An exposed leucine on a helix of the anti-sigma F factor antagonist from Eubacteriales lay at the centre of the site addressed by this nanobody. Nonpolar side chains surrounded it, with charged residues at the edges.

Target sequence: MDISFDVIGKNMIITMEKELDHHNAEIVRNAADKYIYTNKITNIIFDFKKTIFMDSSGIGVILGRYKMVSTLGGKISVVNVRPEVERILLLSGLYKLIKKYESLEEALENENV

Starting nanobody sequence: EVQLVESGGGLVQPGGSLRLSCAASGRTDGSFLYGWFRQAPGKGRELVASIIPAVGFTYYPDSVEGRFTISRDNAKRMVYLQMNSLRAEDTAVYYCAAIGSSPARGLQIYWGQGTQVTVSS

Structure prediction before any mutation:
Amino acid sequence: MDISFDVIGKNMIITMEKELDHHNAEIVRNAADKYIYTNKITNIIFDFKKTIFMDSSGIGVILGRYKMVSTLGGKISVVNVRPEVERILLLSGLYKLIKKYESLEEALENENV
Amino acid sequence: EVQLVESGGGLVQPGGSLRLSCAASGRTDGSFLYGWFRQAPGKGRELVASIIPAVGFTYYPDSVEGRFTISRDNAKRMVYLQMNSLRAEDTAVYYCAAIGSSPARGLQIYWGQGTQVTVSS
């Protein structure tokens, strides 16, 4: 199944698939950059409800989007993080840069659309 | 099979410095994150530094940030931990780790045998 993209206010919601690997990371990078450029969004919310695997390519996508939205004053958030991905995010130190919420609803409420 | 060998531990006075080295051999192709952990007597292992070489990203917990620096030499297959301004509470066995992830095996952590660091006057 394909990665899905939704826009709510200035938030782009990216619903990831089972794996965030090199191939899927490239799809996310290309689509996110296009939506940011054309739709004037400033925040990205990664929804990991389906995601059970991530490698260094996935970390690179998150860091790249963080750098991009930061120049616009925006934030990166993650929701529905499963234990496997949580350990990778924790060990990598990414939580110094991104915000975790327990649900998409919580993330949208806290980012004030 | 991944083999990790630490070196550089020892006895040092408070305020001193040590540089730990970790030599990796064998297959590390699946590893994308390297770290240093420490374990003090009677405590669990805690992460004190990590690096993702492919993107150049590093992490340090607050307890060591500003004092410890992790680095990687890919050509020599070495991971280093520079430890400055050492304190008694830094006394522990320090372990090098290589961390990989695959769909089939999930998160895998490969450990070295450890090197003792003792900070005492």

All structures and binding outcomes described here are computational predictions, and none was measured. Numbering is sequential along each chain and follows no antibody scheme. The central leucine, target Leu91, met binder Leu33, Leu47 and Ser50. Replacements were always made in the binder, and the contact partners named for them belong to the target. Each mutant was built on and compared with the baseline, the best design up to that point.

The first mutant combined S50Q in CDR2 with S101T in CDR3. The serines had hydrogen-bonded to the target backbone at Leu91 and Met54, respectively. The pair likely made the nanobody a far looser binder than the baseline. No reliable complex emerged, so the cause was unclear, although a larger side chain may have crowded either backbone contact.

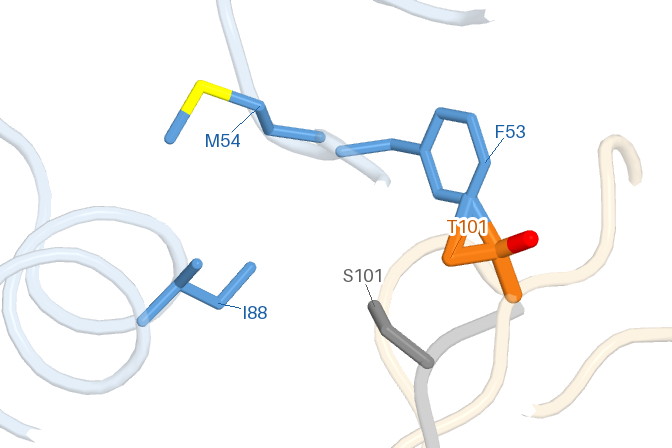
S101T near target Phe53, Met54 and Ile88, with the old side chain gray, the new one orange and target residues blue. Dashes in these pictures mark polar contacts in a single prediction; a bond that most other predictions lack is treated as absent in the text.

L33Y, S50T and I99L all lay near target Leu91. Leu33 in CDR1 had rested on Leu91 and Ser92, Ser50 had bonded to the Leu91 backbone, and Ile99 had only grazed that residue. Set against the baseline, predicted binding was far inferior. Again the binder could not be placed with confidence. Both mutants had altered Ser50, suggesting limited room there, but neither isolated it.

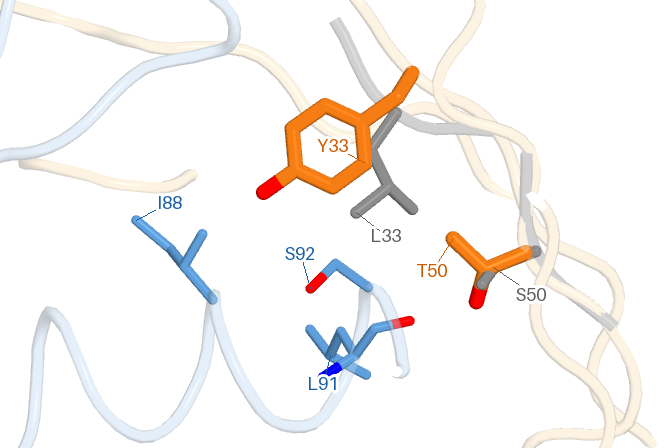
L33Y and S50T laid onto the earlier design's pose, near target Ile88, Leu91 and Ser92.

F57W was paired with S101N. Phe57 in CDR2 had covered target Leu63, Ser92, Gly93, Leu94 and Leu97, while Ser101 had bonded to the Met54 backbone. In the model, this mutant engaged the target more strongly and became the baseline. Trp57 kept the leucine contacts and hydrogen-bonded to the Ser92 backbone, as its indole NH allows. Asn101 retained the Met54 bond and reached Phe53. Either gain could have contributed.

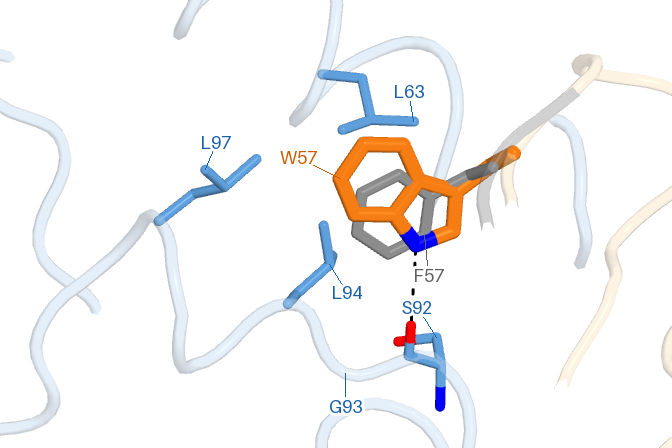
F57W with target Leu63, Ser92, Gly93, Leu94 and Leu97.

L33I, P103R and L107P altered residues that had touched target Leu91 and Ser92, Phe53, and Arg87 and Ile88, respectively. Together they were predicted to be highly detrimental. Arg103 formed salt bridges with Glu19 and Asp21, but Ile33 shifted to Ile88 and Pro107 held only Arg87. Binder Phe32 also left Ser56 and Ile88. Disturbed central packing probably outweighed the new charge pairs.

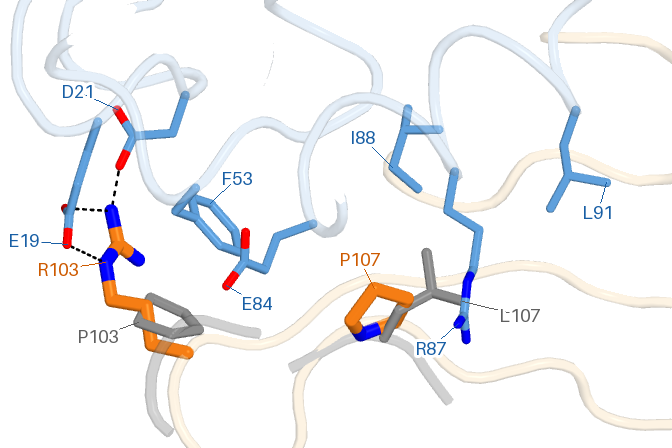
P103R and L107P with target Glu19, Asp21, Phe53, Arg87 and Ile88.

A54D, N101M and P103R came next. Ala54 had just brushed target Ser56, Asn101 had touched Phe53 and bonded to the Met54 backbone, and Pro103 had rested on Phe53. The combination improved predicted binding and was adopted as the baseline. Asp54 hydrogen-bonded to Ser56, and Met101 exchanged the backbone bond for packing against Phe53, Met54 and Ile88. Arg103 again paired with Glu19 and Asp21, now with both binder leucines retained. Each side chain suited its surroundings, though their shares could not be separated.

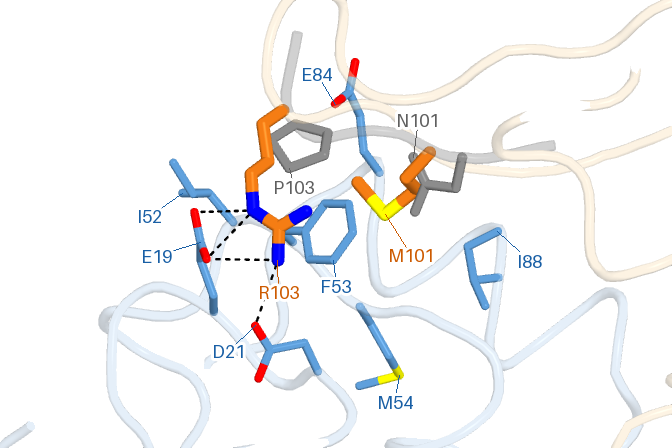
N101M and P103R with target Glu19, Asp21, Phe53, Met54 and Ile88.

In the mutant carrying I52L, D54E and L107R, the original residues had touched target Ile59, Ser56, and the helix bearing Glu84, Arg87 and Ile88, respectively. These replacements likely loosened binding greatly. The pose shifted, and although Leu52 reached Ser56 and Ile59, neither Glu54 nor Arg107 found a stable partner. Binder Phe32 lost its packing. Arginine may have been poorly suited to a position beside Arg87 and nonpolar Ile88.

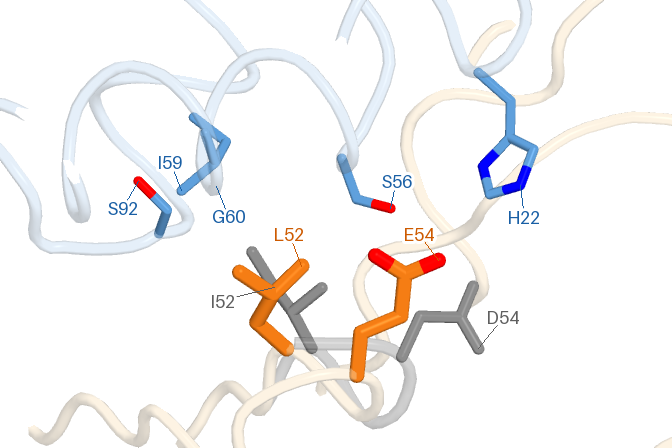
I52L and D54E with target Ser56, Ile59, Gly60 and Ser92.

W57N accompanied M101W. Trp57 had contacted target Leu63, Leu97 and the Ser92 backbone, and Met101 had lain against Phe53, Met54 and Ile88. Computed binding proved far inferior to that of the baseline. Asn57 kept Leu63 and the backbone bond but lost Leu97, while Trp101 touched only Phe53. The rigid indole apparently could not follow the surface as methionine had.

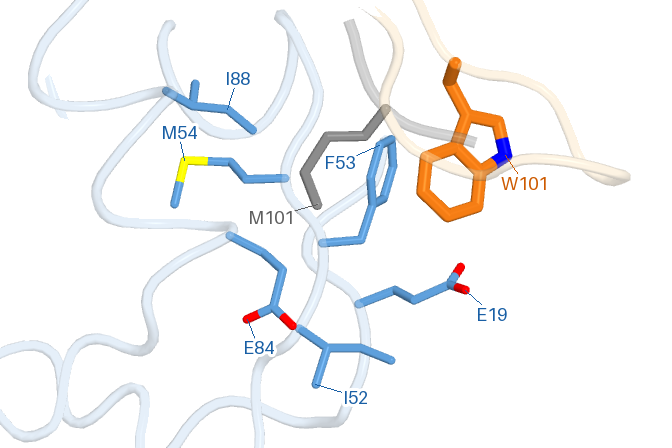
M101W with target Phe53, Met54, Glu84 and Ile88.

L33Y and L107V replaced the leucine on target Leu91 and Ser92 and the leucine on Glu84, Arg87 and Ile88. The modelled mutant engaged the target much less strongly. Tyr33 kept its partners and added a bond to the Ser92 backbone, but the shorter Val107 lost Glu84, and binder Phe32 left Asp55, Ser56 and Ile88. The added hydrogen bond evidently did not compensate.

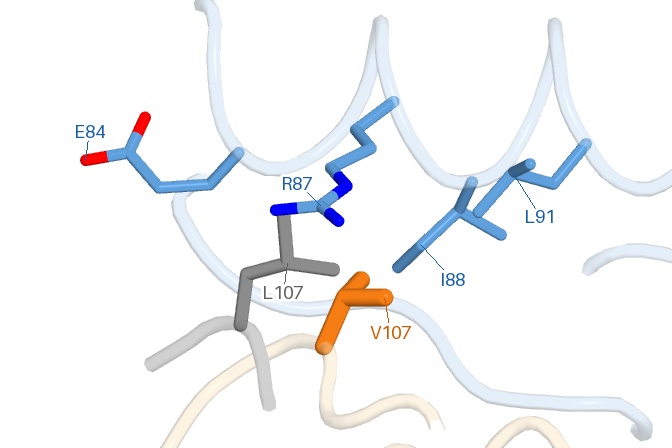
L107V with target Glu84, Arg87, Ile88 and Leu91.

M101N and R103K changed the CDR3 residues flanking target Phe53. Met101 had also touched Met54 and Ile88, and Arg103 had paired with Glu19 and Asp21. The replacements were predicted to be detrimental. Lys103 preserved the salt bridges, and Asn101 traded packing on Met54 for a bond to its backbone. Elsewhere, binder Asp54 lost its bond to Ser56 and binder Asp62 its salt bridge to Lys96. Methionine and arginine seemed the better-fitting pair.

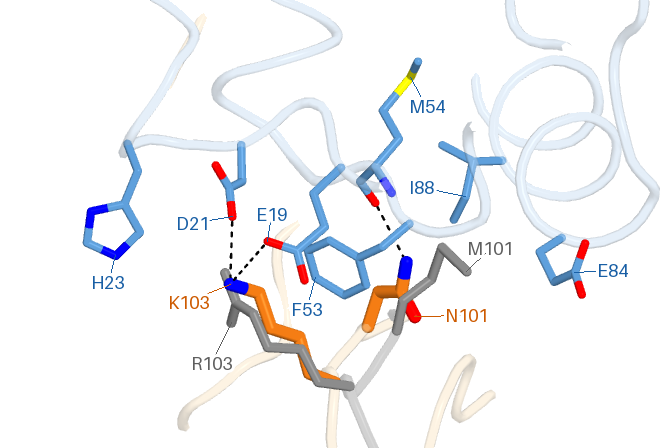
R103K and M101N with target Glu19, Asp21, Phe53, Met54 and Ile88.

R103N removed the arginine on target Glu19, Asp21 and Phe53, while G106R added one where glycine had skimmed Glu84. The calculation indicated severely impaired binding. Asn103 made no lasting contact and Arg106 only grazed Phe53. Binder Arg105 took up a salt bridge with Glu19, but Met101 slipped off target Met54. A positive charge elsewhere in the loop appeared to be no substitute for one at position 103.

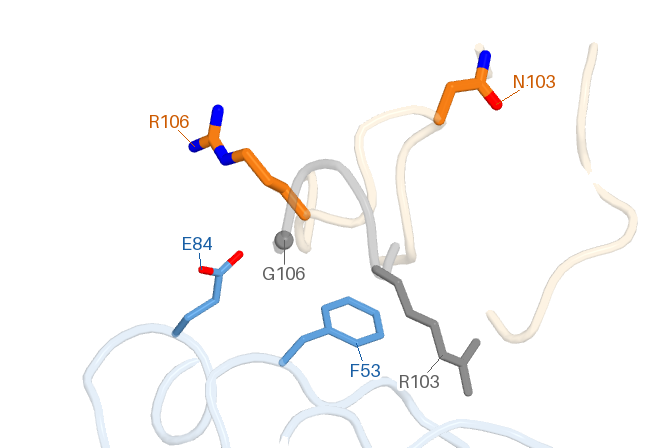
R103N and G106R near target Phe53 and Glu84, with the old binder laid onto the new pose.

W57V, Y59R and G106N were tested together. Trp57 had touched target Leu63, Leu97 and Ser92, Tyr59 had covered Ser92, Gly93 and Lys96, and Gly106 had lain near Glu84. The replacements likely made the binder far looser than the baseline. No dependable pose was obtained, leaving only conjecture: valine may have been too short, and arginine may have been repelled by Lys96.

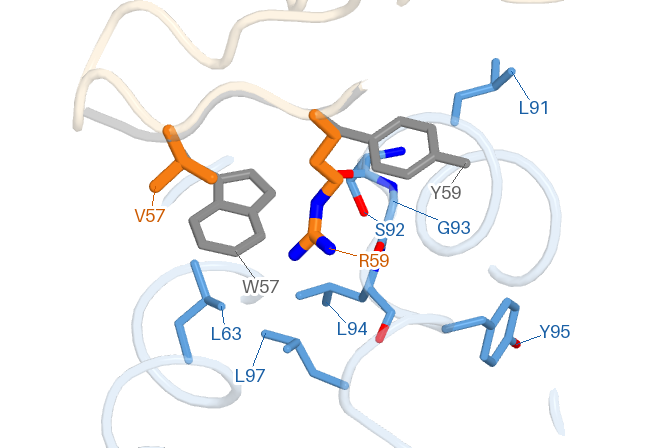
Y59R and W57V laid onto the earlier design's pose, near target Leu63, Ser92, Gly93 and Leu97.

L33F and L107F put aromatic rings in place of the leucines on target Leu91 and Ser92 and on Glu84, Arg87 and Ile88. Predicted binding was essentially indistinguishable from the baseline, which was retained. Both rings kept the old partners, with Phe33 adding Ile59 and Ile88 and Phe107 adding Leu91. Binder Phe32 lost its packing, so the gains may simply have offset that loss.

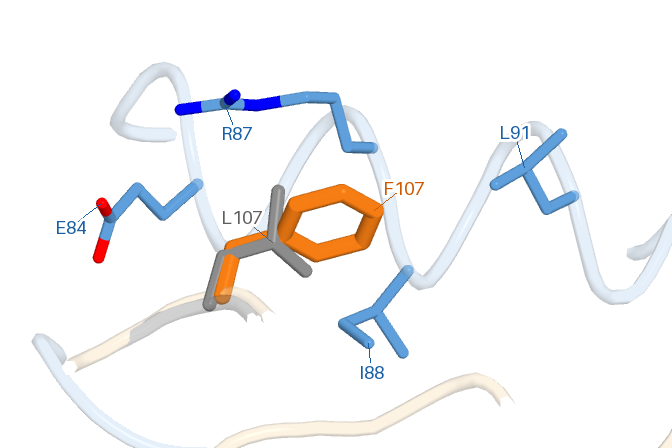
L107F with target Glu84, Arg87, Ile88 and Leu91.

F32I was combined with I109Y. Phe32 had packed against target Asp55, Ser56 and Ile88, whereas Ile109 had scarcely reached Arg87. The mutant was predicted to engage the target about as strongly as the baseline and was not adopted. Ile32 held the same partners, suggesting that a ring was not essential. Tyr109 bonded to Arg87 and touched Leu91, while binder Met101 lost target Met54.

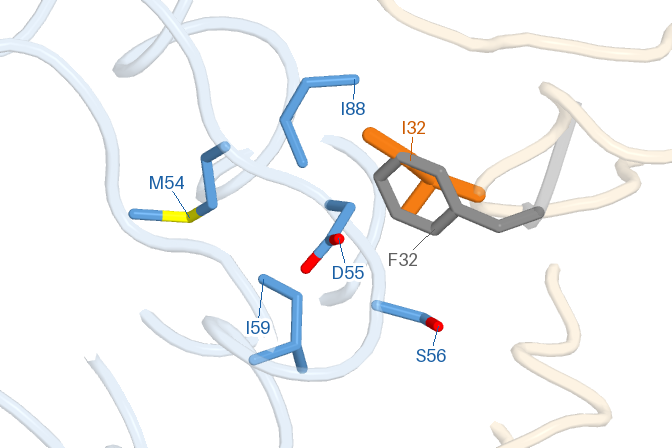
F32I with target Asp55, Ser56, Ile59 and Ile88.

F32M, L33I and Y59G altered residues that had covered target Asp55, Ser56 and Ile88; Leu91 and Ser92; and Ser92, Gly93 and Lys96. The set was predicted to be strongly detrimental. Met32 had no persistent partner, Ile33 kept only Ser92, and Gly59 hardly met the target. The backbone bond from binder Tyr60 to Lys96 also disappeared. Lost packing across the site probably explained the result.

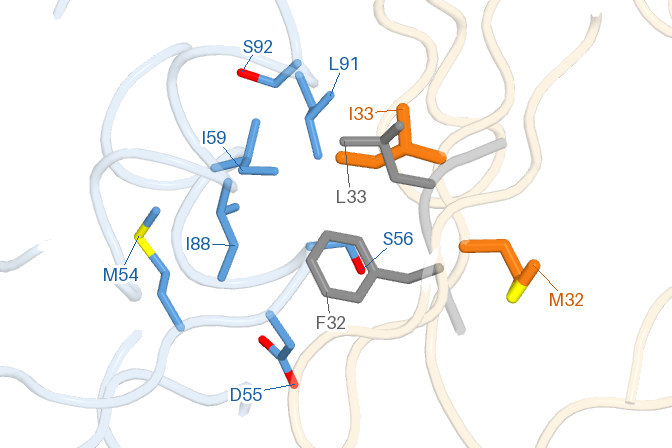
L33I and F32M with target Asp55, Ser56, Ile88, Leu91 and Ser92.

The same positions, with the same original contacts, then received F32L, L33Y and Y59P. These greatly impaired computed binding. Leu32 disengaged and Pro59 touched only target Gly93. Tyr33 again bonded to the Ser92 backbone, but binder Leu47 and Ser50 both released Leu91. Proline, which lacks a backbone NH, may have distorted the strand following CDR2.

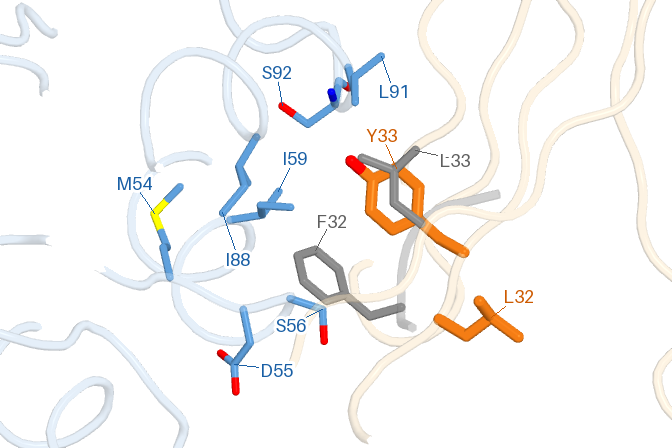
L33Y and F32L with target Asp55, Ser56, Ile88, Leu91 and Ser92.

W57M was paired with S102T. Trp57 had packed on target Leu63 and Leu97 and bonded to the Ser92 backbone, while Ser102 had brushed Phe53. The pair likely made the nanobody a tighter binder, and this mutant became the baseline. Met57 gave up those contacts for Gly93 and Leu94, and binder Ile52 gained Ser92. Thr102 remained marginal. A flexible nonpolar chain may have let CDR2 settle better, although the contacts did not clearly explain the gain or exclude a role for threonine.

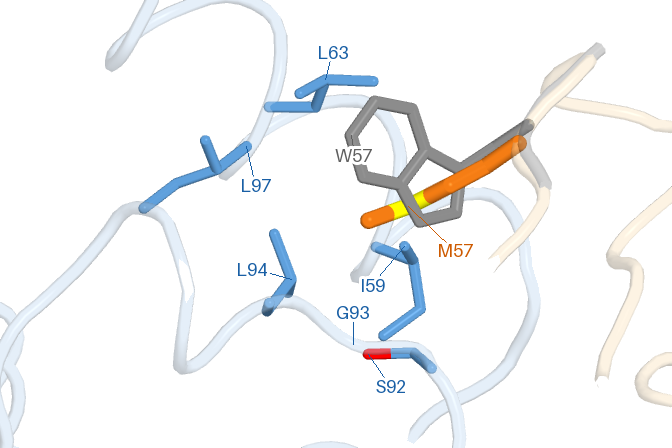
W57M with target Leu63, Ser92, Gly93, Leu94 and Leu97.

D54L and Y59N replaced the aspartate bonded to target Ser56 and the tyrosine lying over Ser92, Gly93 and Lys96. Predicted binding was comparable to that of the baseline, which stayed in place. Leu54 only skimmed Ser56, and binder Glu65 lost its salt bridge to Lys96. Asn59, however, still touched Ser92 and Gly93 and hydrogen-bonded to Lys96 and the Leu91 backbone, plausibly balancing those losses.

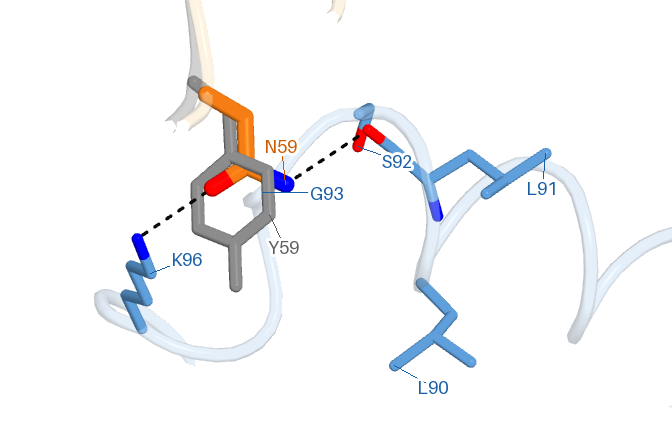
Y59N with target Leu91, Ser92, Gly93 and Lys96.

Y59S, M101L and G106W followed. Tyr59 had covered target Ser92, Gly93 and Lys96, Met101 had packed on Phe53, Met54 and Ile88, and Gly106 had grazed Glu84. In the model, this mutant engaged the target far less strongly. Ser59 and Leu101 made only glancing contacts. Trp106 packed on Phe53, Glu84 and Ile88 and bonded to the Met54 backbone, occupying much of the methionine's former site. Binder Phe32 and Leu33 lost contacts, suggesting that this rearrangement disturbed CDR1.

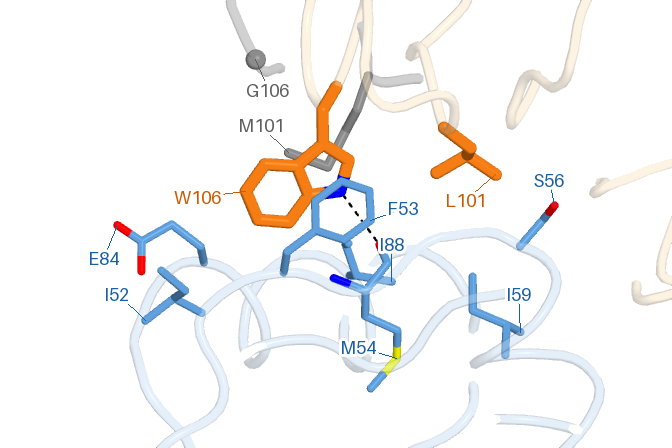
M101L and G106W near target Phe53, Met54, Glu84 and Ile88, with the old binder laid onto the new pose.

G106R and L107N changed the glycine near target Glu84 and the leucine on Glu84, Arg87 and Ile88. They were predicted to be detrimental to binding. Arg106 reached Phe53 and bonded through its backbone to Arg87, but Asn107 found no regular partner and binder Phe32 lost its packing. As with arginine, a polar side chain at position 107 appeared unable to cover the helix.

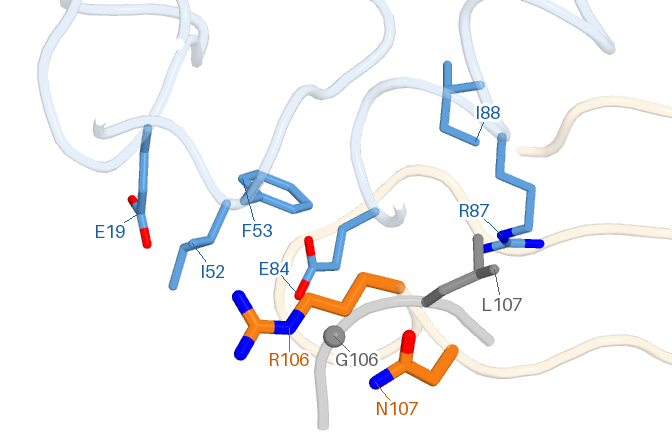
L107N and G106R with target Phe53, Glu84, Arg87 and Ile88.

The best design overall was the baseline established by W57M and S102T. It differed from the start by A54D, F57M, S101M, S102T and P103R, had a confidently modelled interface, and was predicted to bind far better.

Final nanobody sequence: EVQLVESGGGLVQPGGSLRLSCAASGRTDGSFLYGWFRQAPGKGRELVASIIPDVGMTYYPDSVEGRFTISRDNAKRMVYLQMNSLRAEDTAVYYCAAIGMTRARGLQIYWGQGTQVTVSS

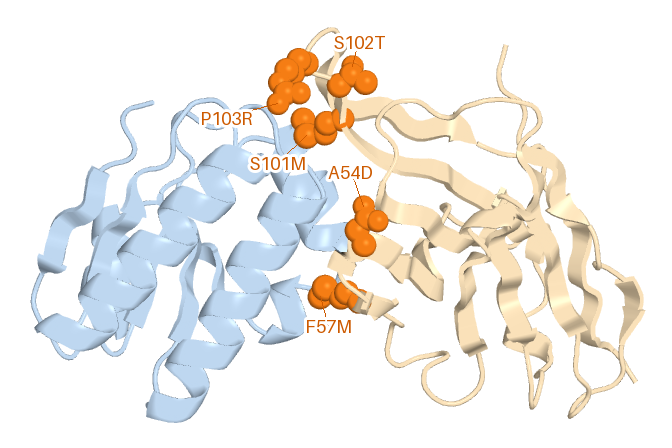
The final complex, with the target pale blue, the binder pale orange and side chains that differ from the start shown as orange spheres.

The predictions favored a nonpolar centre over target Ile88, Leu91 and Ser92. Binder positions 33 and 107 suited leucine, with phenylalanine tolerated at both together, and position 32 suited phenylalanine or isoleucine. Framework Phe37 and Leu47 helped enclose Leu91, and a small Ser50 bonded to its backbone. Around this centre, the preferred design placed methionine at 101 against target Phe53 and Met54, methionine at 57 against Gly93 and Leu94, and arginine at 103 beside Glu19 and Asp21. Binder Asp62 and Glu65 paired with target Lys96. Position 59 needed to keep contact near Gly93, through tyrosine or possibly asparagine, while the bond from Asp54 to target Ser56 appeared replaceable.

Mutants with poorer predicted binding carried larger residues at binder position 50, tyrosine or isoleucine at 33, polar or shorter residues at 107, very small residues or proline at 59, or replacements of Gly106. Because every mutant combined replacements, these cautions remained inferences. New hydrogen bonds and salt bridges were generally not favored when they came at the expense of central packing.